# Side-chain changes in a minibinder against a peroxiredoxin

The target is a thioredoxin-dependent peroxiredoxin from *Deinococcus*.

Target sequence: MALHVGDPAPPFSATSDQGQTLDLEALRGKWVLLFFYPKAGSRGCSVEARGFETLLPDFERLNTQVIGISTDTEAHQAKFRQGCTLHFPLIPDSDKKICTKYGVLGLLSVLTGQADRQTFLIDPEGKVARHWRFVNPFSHASEVLEQLQRLTGYTETRESQS

Starting binder sequence: SEQEAKDAIDIFIDVIEQAVVLAEGPEDQEEEVDEVEKIPLSMLNELPETELVKFFKKILKILMKIVKIIKKIKRILRKLQ

The two are predicted to dock like this:
Amino acid sequence: MALHVGDPAPPFSATSDQGQTLDLEALRGKWVLLFFYPKAGSRGCSVEARGFETLLPDFERLNTQVIGISTDTEAHQAKFRQGCTLHFPLIPDSDKKICTKYGVLGLLSVLTGQADRQTFLIDPEGKVARHWRFVNPFSHASEVLEQLQRLTGYTETRESQS
Amino acid sequence: SEQEAKDAIDIFIDVIEQAVVLAEGPEDQEEEVDEVEKIPLSMLNELPETELVKFFKKILKILMKIVKIIKKIKRILRKLQ
């Protein structure tokens, strides 16, 4: 079943590749940027993750937790983190529980065990604010940041100009 | 160079995988396919414009036509139920 803008984001609690507990309900009050990727270490996934890393300070200034998720094992996620020098959490969803809840396992998952490349922006109330079903890994982090800035900065810009 | 070719092939595999996802998804909208086709093309546009990348862009156009045909066939089959 597809998630729509305004729907409650499916809850989850998981341990990151670095042992951090991530509980979506505990993140209320923050934006959550949840990006799913097919294979840790692939060219497209590395480009995408480095884009989020480059912009990580901007996401943090906008009160946003960036989280990467794939069905890769903890060991593969840790290797991916090291290879790209990443500072946001990566979730090894090897039992596919989170990927199933978010509906990112399609026909390719039957053959590969991999999630589709999709991204969800979750607002501070835990509702889906934006869903990207198709992702250009070269420009995605910038596109997400622009959308986030519009959702948060539009109100600030209007106040300062009036 | 050999690294440029490896990067292009890896990115094109990603493009093919996204086309498969699109073909298996909702069957009802040719317009969605046209809009989504822009994403794989923009990915190829990020690579150096080698003869290999030009070839991949031509293959992408054919691939998207096939996806549209698959979606039309799926829509027809759904109506026959």

All structures and outcomes here are computed rather than measured, and real binding may differ.

## Helix 2 and the target's Phe134–Phe138 loop

The first variant changes the binder's Gln29 to Asn and Ile39 to Leu, and its predicted hold on the target is stronger. Loop position 29 has no steady contact either way. In helix 2, Ile39 rests against target Phe134 and Asn136, while Leu39 also reaches Val135. Binder Val21 gains a backbone hydrogen bond to target Arg133. Leucine's shape may suit this surface better, though neither edit is tested alone. Both are carried forward.

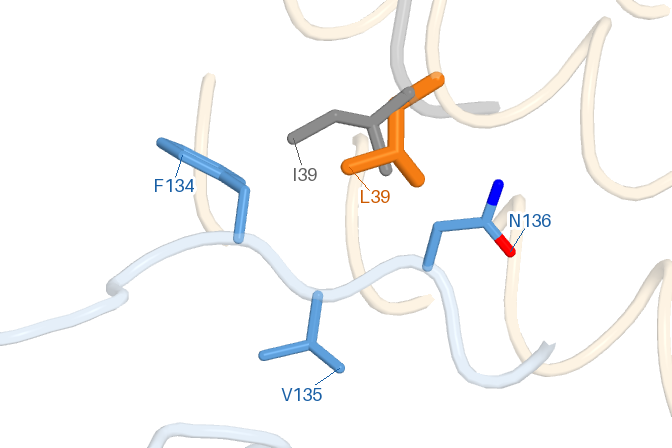
Ile39 to Leu beside target Phe134, Val135 and Asn136, with the old side chain gray, the new one orange and target residues blue. These views use one predicted model apiece and draw its polar contacts as dashes; the discussion ignores those that don't recur across predictions.

For Asp7 to Glu with Met43 to Trp, the predicted verdict is strongly detrimental. Asp7, in helix 1, forms a salt bridge with target Arg43, and Met43, in helix 2, lies against target Asn136 and Pro137. The variant has no reliable placement on the target. A rigid indole may not fit where flexible methionine does, but the longer acid could also contribute.

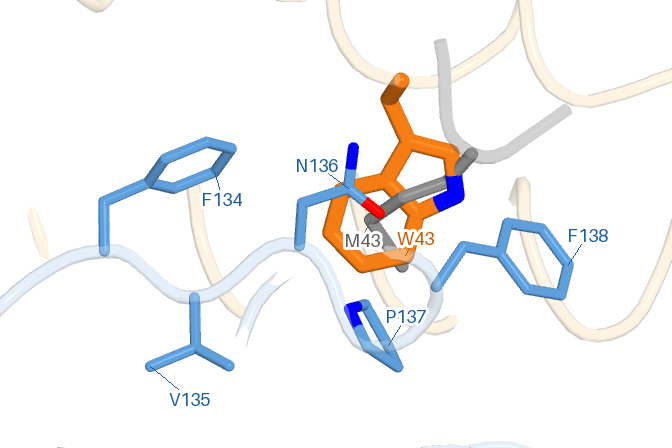
Met43 to Trp, with target residues Phe134 through Phe138.

## The binding face of helix 1 and its neighbours

Asp14 to Glu with Gln18 to Tyr is predicted to be an affinity-reducing change. These helix 1 residues supply a salt bridge to target Arg117 and a hydrogen bond to the backbone of target Val135, respectively. The edits lengthen one side chain and enlarge the other, possibly upsetting this polar geometry, but the complex is too uncertain to tell.

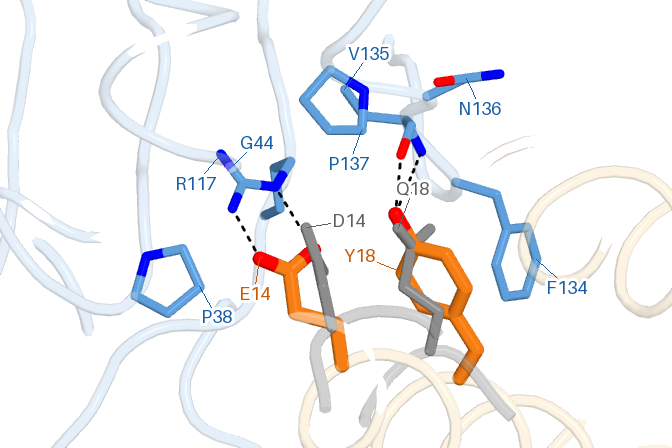
Gln18 to Tyr and Asp14 to Glu, near target Arg117 and Phe134 through Pro137.

When Asp10 to Asn and Glu46 to Ile are introduced into the best design so far, predicted binding declines sharply. Asp10, in helix 1, hydrogen-bonds to the backbone of target Arg43, and Glu46, in helix 2, leans on target Phe138. Two negative charges disappear, and no dependable arrangement emerges to show which edit matters.

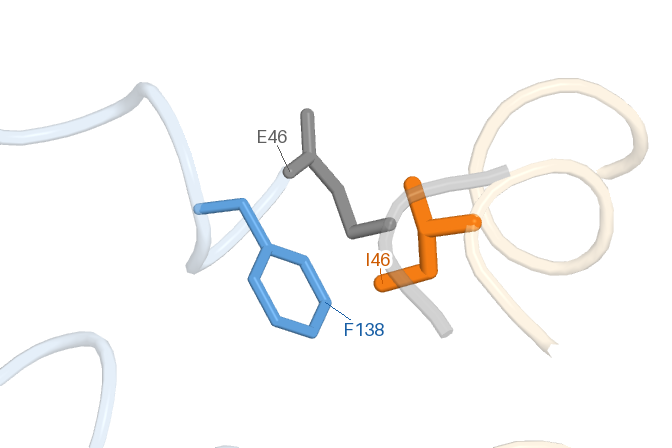
Glu46 to Ile beside target Phe138.

The binder bearing Asp7 to Gly and Gln18 to Trp is predicted to underperform the best design so far by a wide margin. Glycine cannot form the salt bridge to target Arg43 and tends to destabilize helices, while tryptophan replaces the small amide that bonds to target Val135. Either could explain why this variant finds no convincing position.

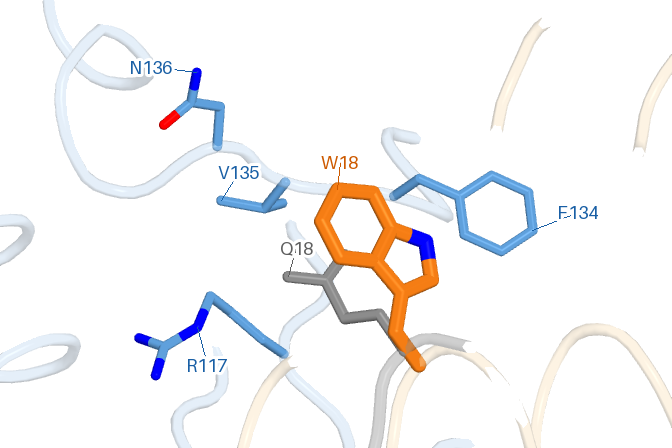
Gln18 to Trp, with target Arg117, Phe134, Val135 and Asn136.

Versus the best design so far, the Ile11 to Val variant is predicted to be the weaker binder. From helix 1, Ile11 touches both target Arg43 and Phe138, whereas valine, one carbon smaller, reaches only Arg43. Losing the hydrophobic contact with the ring is the likely cost.

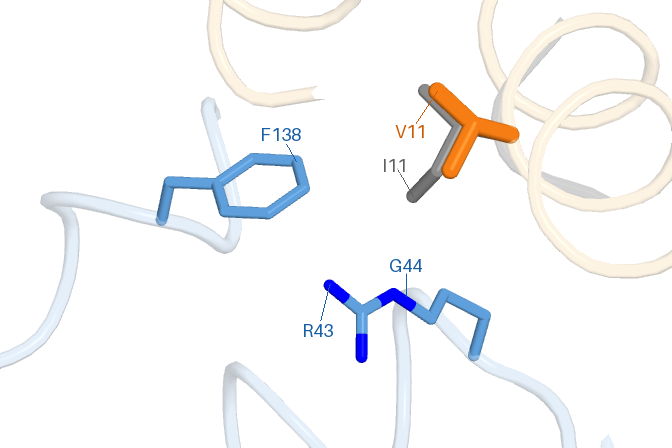
Ile11 to Val among target Arg43, Gly44 and Phe138.

## Helix 1 against the target's loops and Leu107–Leu108

With Val21 changed to Trp and Glu24 to His, the binder's predicted hold on the target is much weaker. Late in helix 1, Val21 sits against target Asp116 and Phe134, and Glu24 hydrogen-bonds to the backbone of target Leu107. The variant cannot be placed with confidence. Tryptophan may crowd a space suited to valine, and histidine may fail to replace the carboxylate's bond.

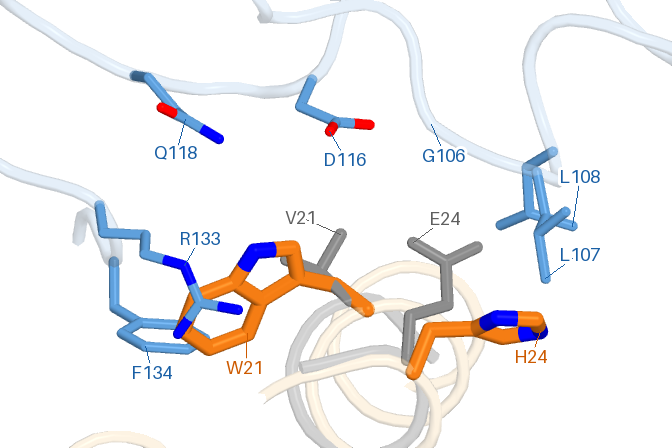
Val21 to Trp and Glu24 to His, laid onto the earlier design's pose, near target Leu107, Asp116 and Phe134.

The predicted verdict on Glu17 to Arg is beneficial. Midway along helix 1, Glu17 touches only target Leu108. Arginine keeps that contact, extends to target Pro38 and Asp116, and hydrogen-bonds to target Gln114. Its reach and its positive charge near an acidic residue plausibly both help. Arg17 is carried forward.

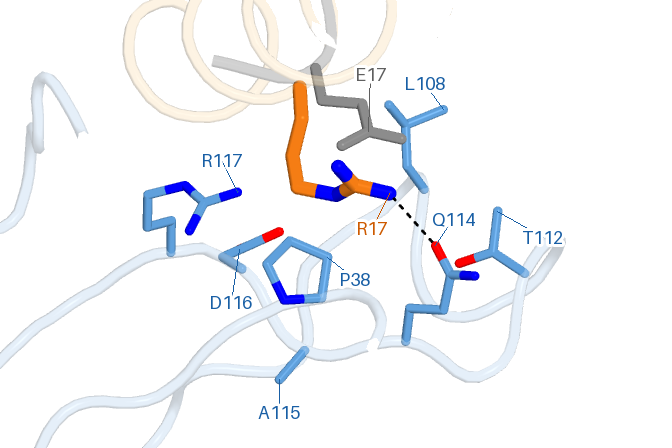
Glu17 to Arg, with target Pro38, Leu108, Gln114 and Asp116.

Ile11 to Phe is expected to reduce affinity. The ring keeps the contact with target Phe138 and adds target Gly44 and Pro137, but leaves Arg43. Together with the valine result, this suggests that the position needs to touch Arg43 and Phe138 at once.

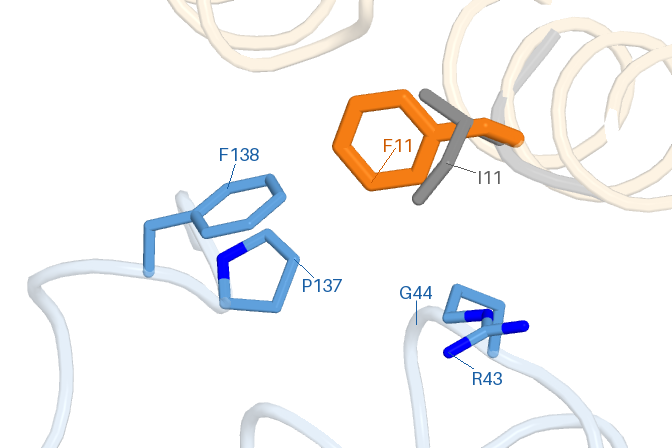
Ile11 to Phe, with target Arg43, Gly44, Pro137 and Phe138.

Introducing Asp14 to Phe makes predicted binding decline steeply. A bulky nonpolar ring replaces the partner of target Arg117, and the binder no longer settles into a credible position. This single edit suggests that the site needs the aspartate's charge, its small size, or both.

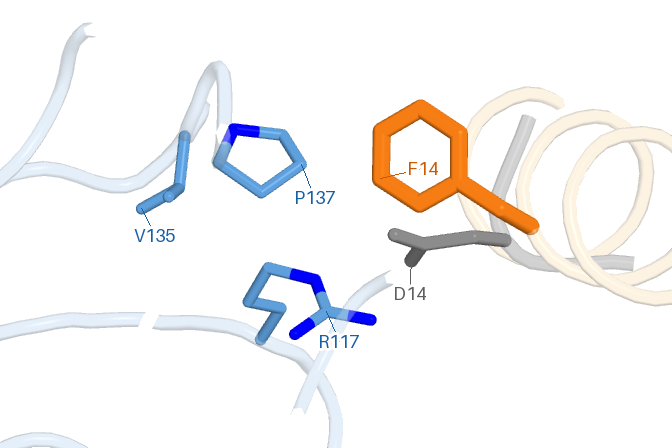
Asp14 to Phe near target Arg117, Val135 and Pro137.

## The connecting loop and the end of helix 1

The binder bearing Gly25 to Ser and Pro40 to Leu is predicted to outperform the best design so far by a large margin. Gly25, in the loop between helices 1 and 2, only grazes target Arg133, whereas serine hydrogen-bonds to it. Position 40 makes no lasting contact as either residue, but removing a proline may steady helix 2. Binder Arg17 no longer presses on target Asp116, and binder Glu24 is no longer close to that like charge. The credit cannot be divided between the edits, and both are carried forward.

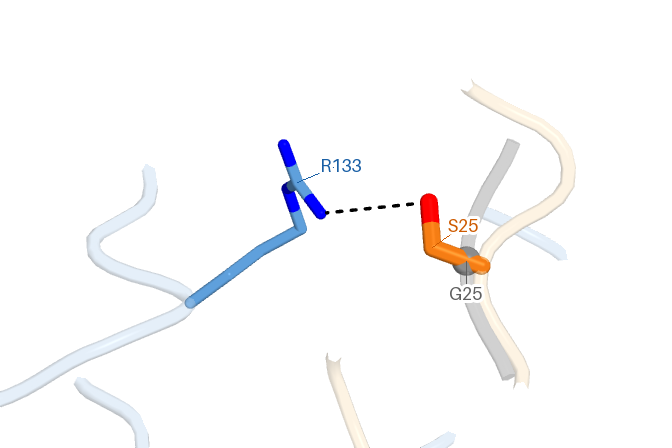
Gly25 to Ser beside target Arg133.

Compared with this new best design, the Glu24 to Val variant is predicted to bind more weakly. Valine still touches target Leu107, but loses the hydrogen bond to its backbone and the contact with target Gly106. The interface shifts as well. Binder Arg17 exchanges its bond to target Gln114 for a salt bridge with Asp116, while binder Asp10 and Val21 lose links to target Arg43 and Phe134, respectively. The glutamate probably helps hold helix 1 in register.

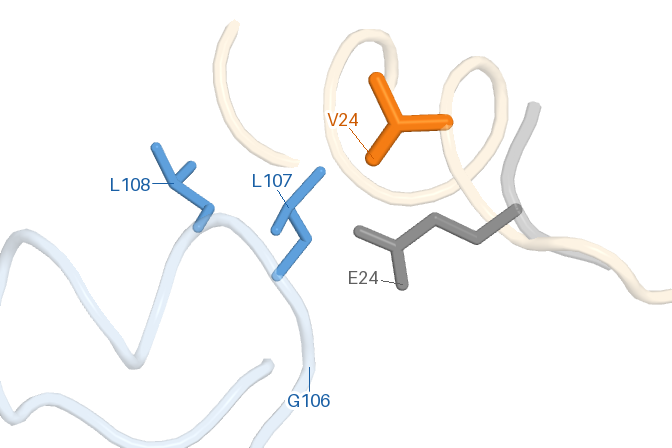
Glu24 to Val, with target Gly106, Leu107 and Leu108.

In the variant combining Arg17 to Asp and Gln18 to Tyr, the modelled hold on the target is far weaker. Asp17 retains target Leu108, loses Pro38 and Gln114, and puts a negative charge near target Asp116. Tyr18 bonds to the backbones of target Arg117 and Val135 and lies against Phe134 and Val135, yet binder Val21 and Glu24 each lose a contact. Charge repulsion would agree with the earlier preference for arginine over glutamate, although tyrosine may share the blame.

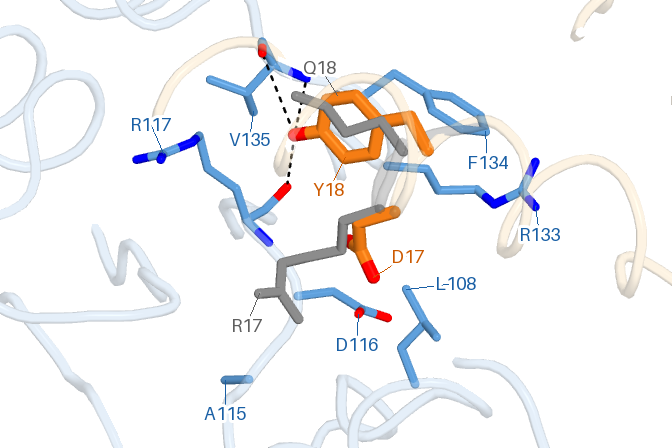
Arg17 to Asp and Gln18 to Tyr, near target Leu108, Asp116, Arg117, Phe134 and Val135.

## The flanks of the interface

For Leu39 to Tyr, the computed verdict is detrimental. Tyrosine keeps leucine's contacts with target Phe134, Val135 and Asn136, and adds hydrogen bonds to the Asn136 backbone and to target Glu143. These richer contacts do not explain the decline.

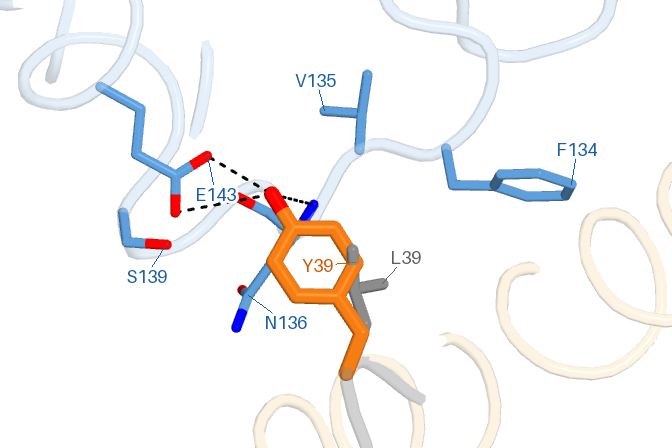
Leu39 to Tyr, with target Phe134, Val135, Asn136 and Glu143.

Asp10 to Ser with Ser25 to Pro is predicted to be an affinity-neutral change. Ser10 keeps the hydrogen bond to the backbone of target Arg43, though it no longer packs against that residue. Pro25 bonds to target Arg133 through its own backbone, as does binder Val21, while binder Glu24 again approaches target Asp116. Both positions appear tolerant when their hydrogen bonds survive, although opposing effects could cancel. Neither edit is kept.

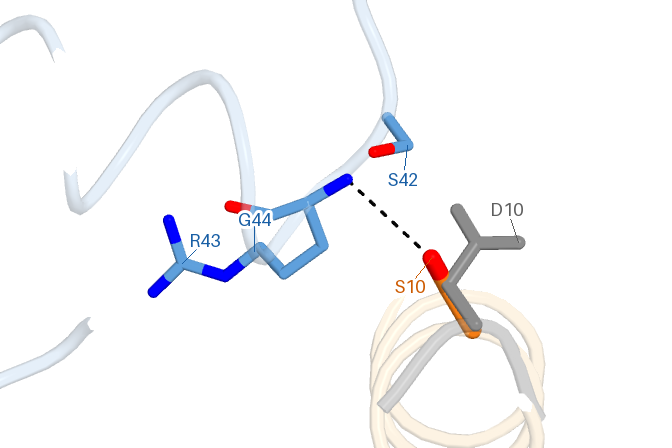
Asp10 to Ser, with target Ser42, Arg43 and Gly44.

When Ile16 to Tyr is introduced, predicted binding holds steady. Ile16, in helix 1, has no consistent target contact, and tyrosine reaches target Leu108. Binder Arg17 and Val20 already touch that leucine, so further coverage may add little. Ile16 stays.

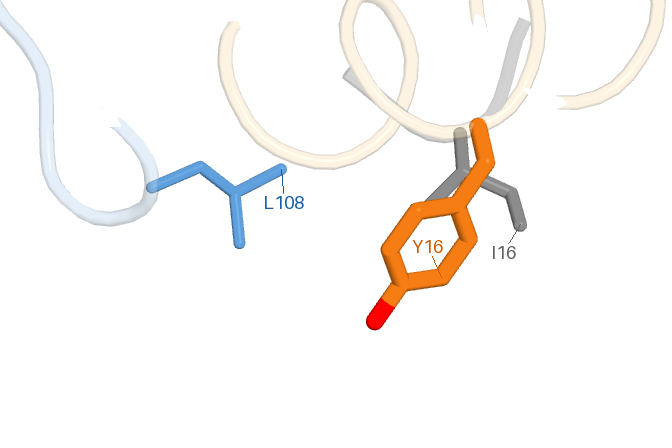
Ile16 to Tyr beside target Leu108.

The binder bearing Glu24 to Phe is predicted to fall far short of the best design so far. Phenylalanine makes no stable contact, giving up target Gly106 and Leu107. Binder Val21 and Leu22 also leave target Phe134, and binder Ser25 loses its bond to target Arg133. As with valine, removing the polar anchor seems to disturb neighbouring interactions.

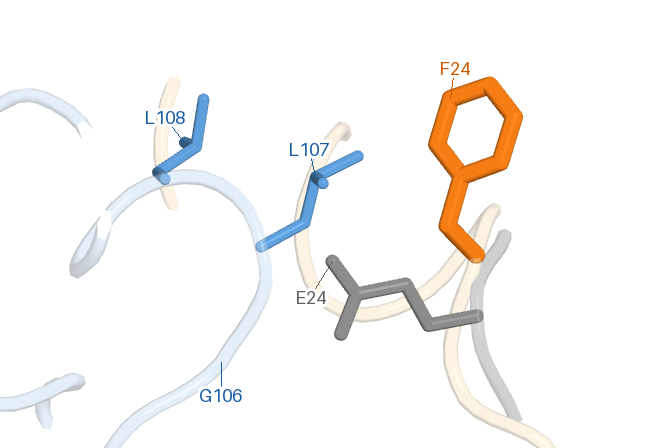
Glu24 to Phe, with target Gly106, Leu107 and Leu108.

## The interface as a whole

The best design overall carries Arg17, Ser25, Asn29, Leu39 and Leu40. It is predicted to bind far better than the starting design, with a confidently modelled interface.

Final binder sequence: SEQEAKDAIDIFIDVIRQAVVLAESPEDNEEEVDEVEKLLLSMLNELPETELVKFFKKILKILMKIVKIIKKIKRILRKLQ

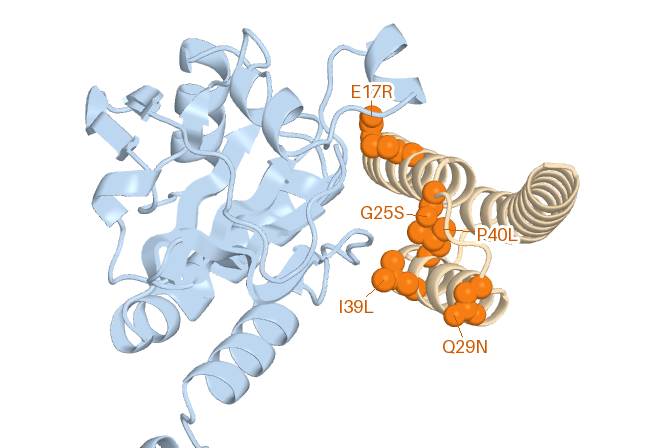
The final complex, with the target pale blue, the binder pale orange and side chains that differ from the start as orange spheres.

The predictions favor polar anchors along helix 1 of the binder: Asp14 against target Arg117, a long basic Arg17 near target Gln114 and Asp116, and Glu24 at the backbone of target Leu107. They also favor keeping binder Asp7 at target Arg43 and binder Gln18 at target Val135, although these are only changed in pairs. Binder positions 10 and 25 appear to accept small residues that hydrogen-bond to target Arg43 and Arg133, respectively.

For packing, the predictions favor moderately sized aliphatic side chains on the binder: Ile11 spanning target Arg43 and Phe138, and Leu39 on target Phe134 through Asn136. Less directly, they support binder Val21 and Met43, and leucine in place of proline at position 40. They disfavor an acid at position 17, a nonpolar residue at 24, a smaller one at 11, and aromatic rings at the binder's established contact positions, even where a ring touches more of the target.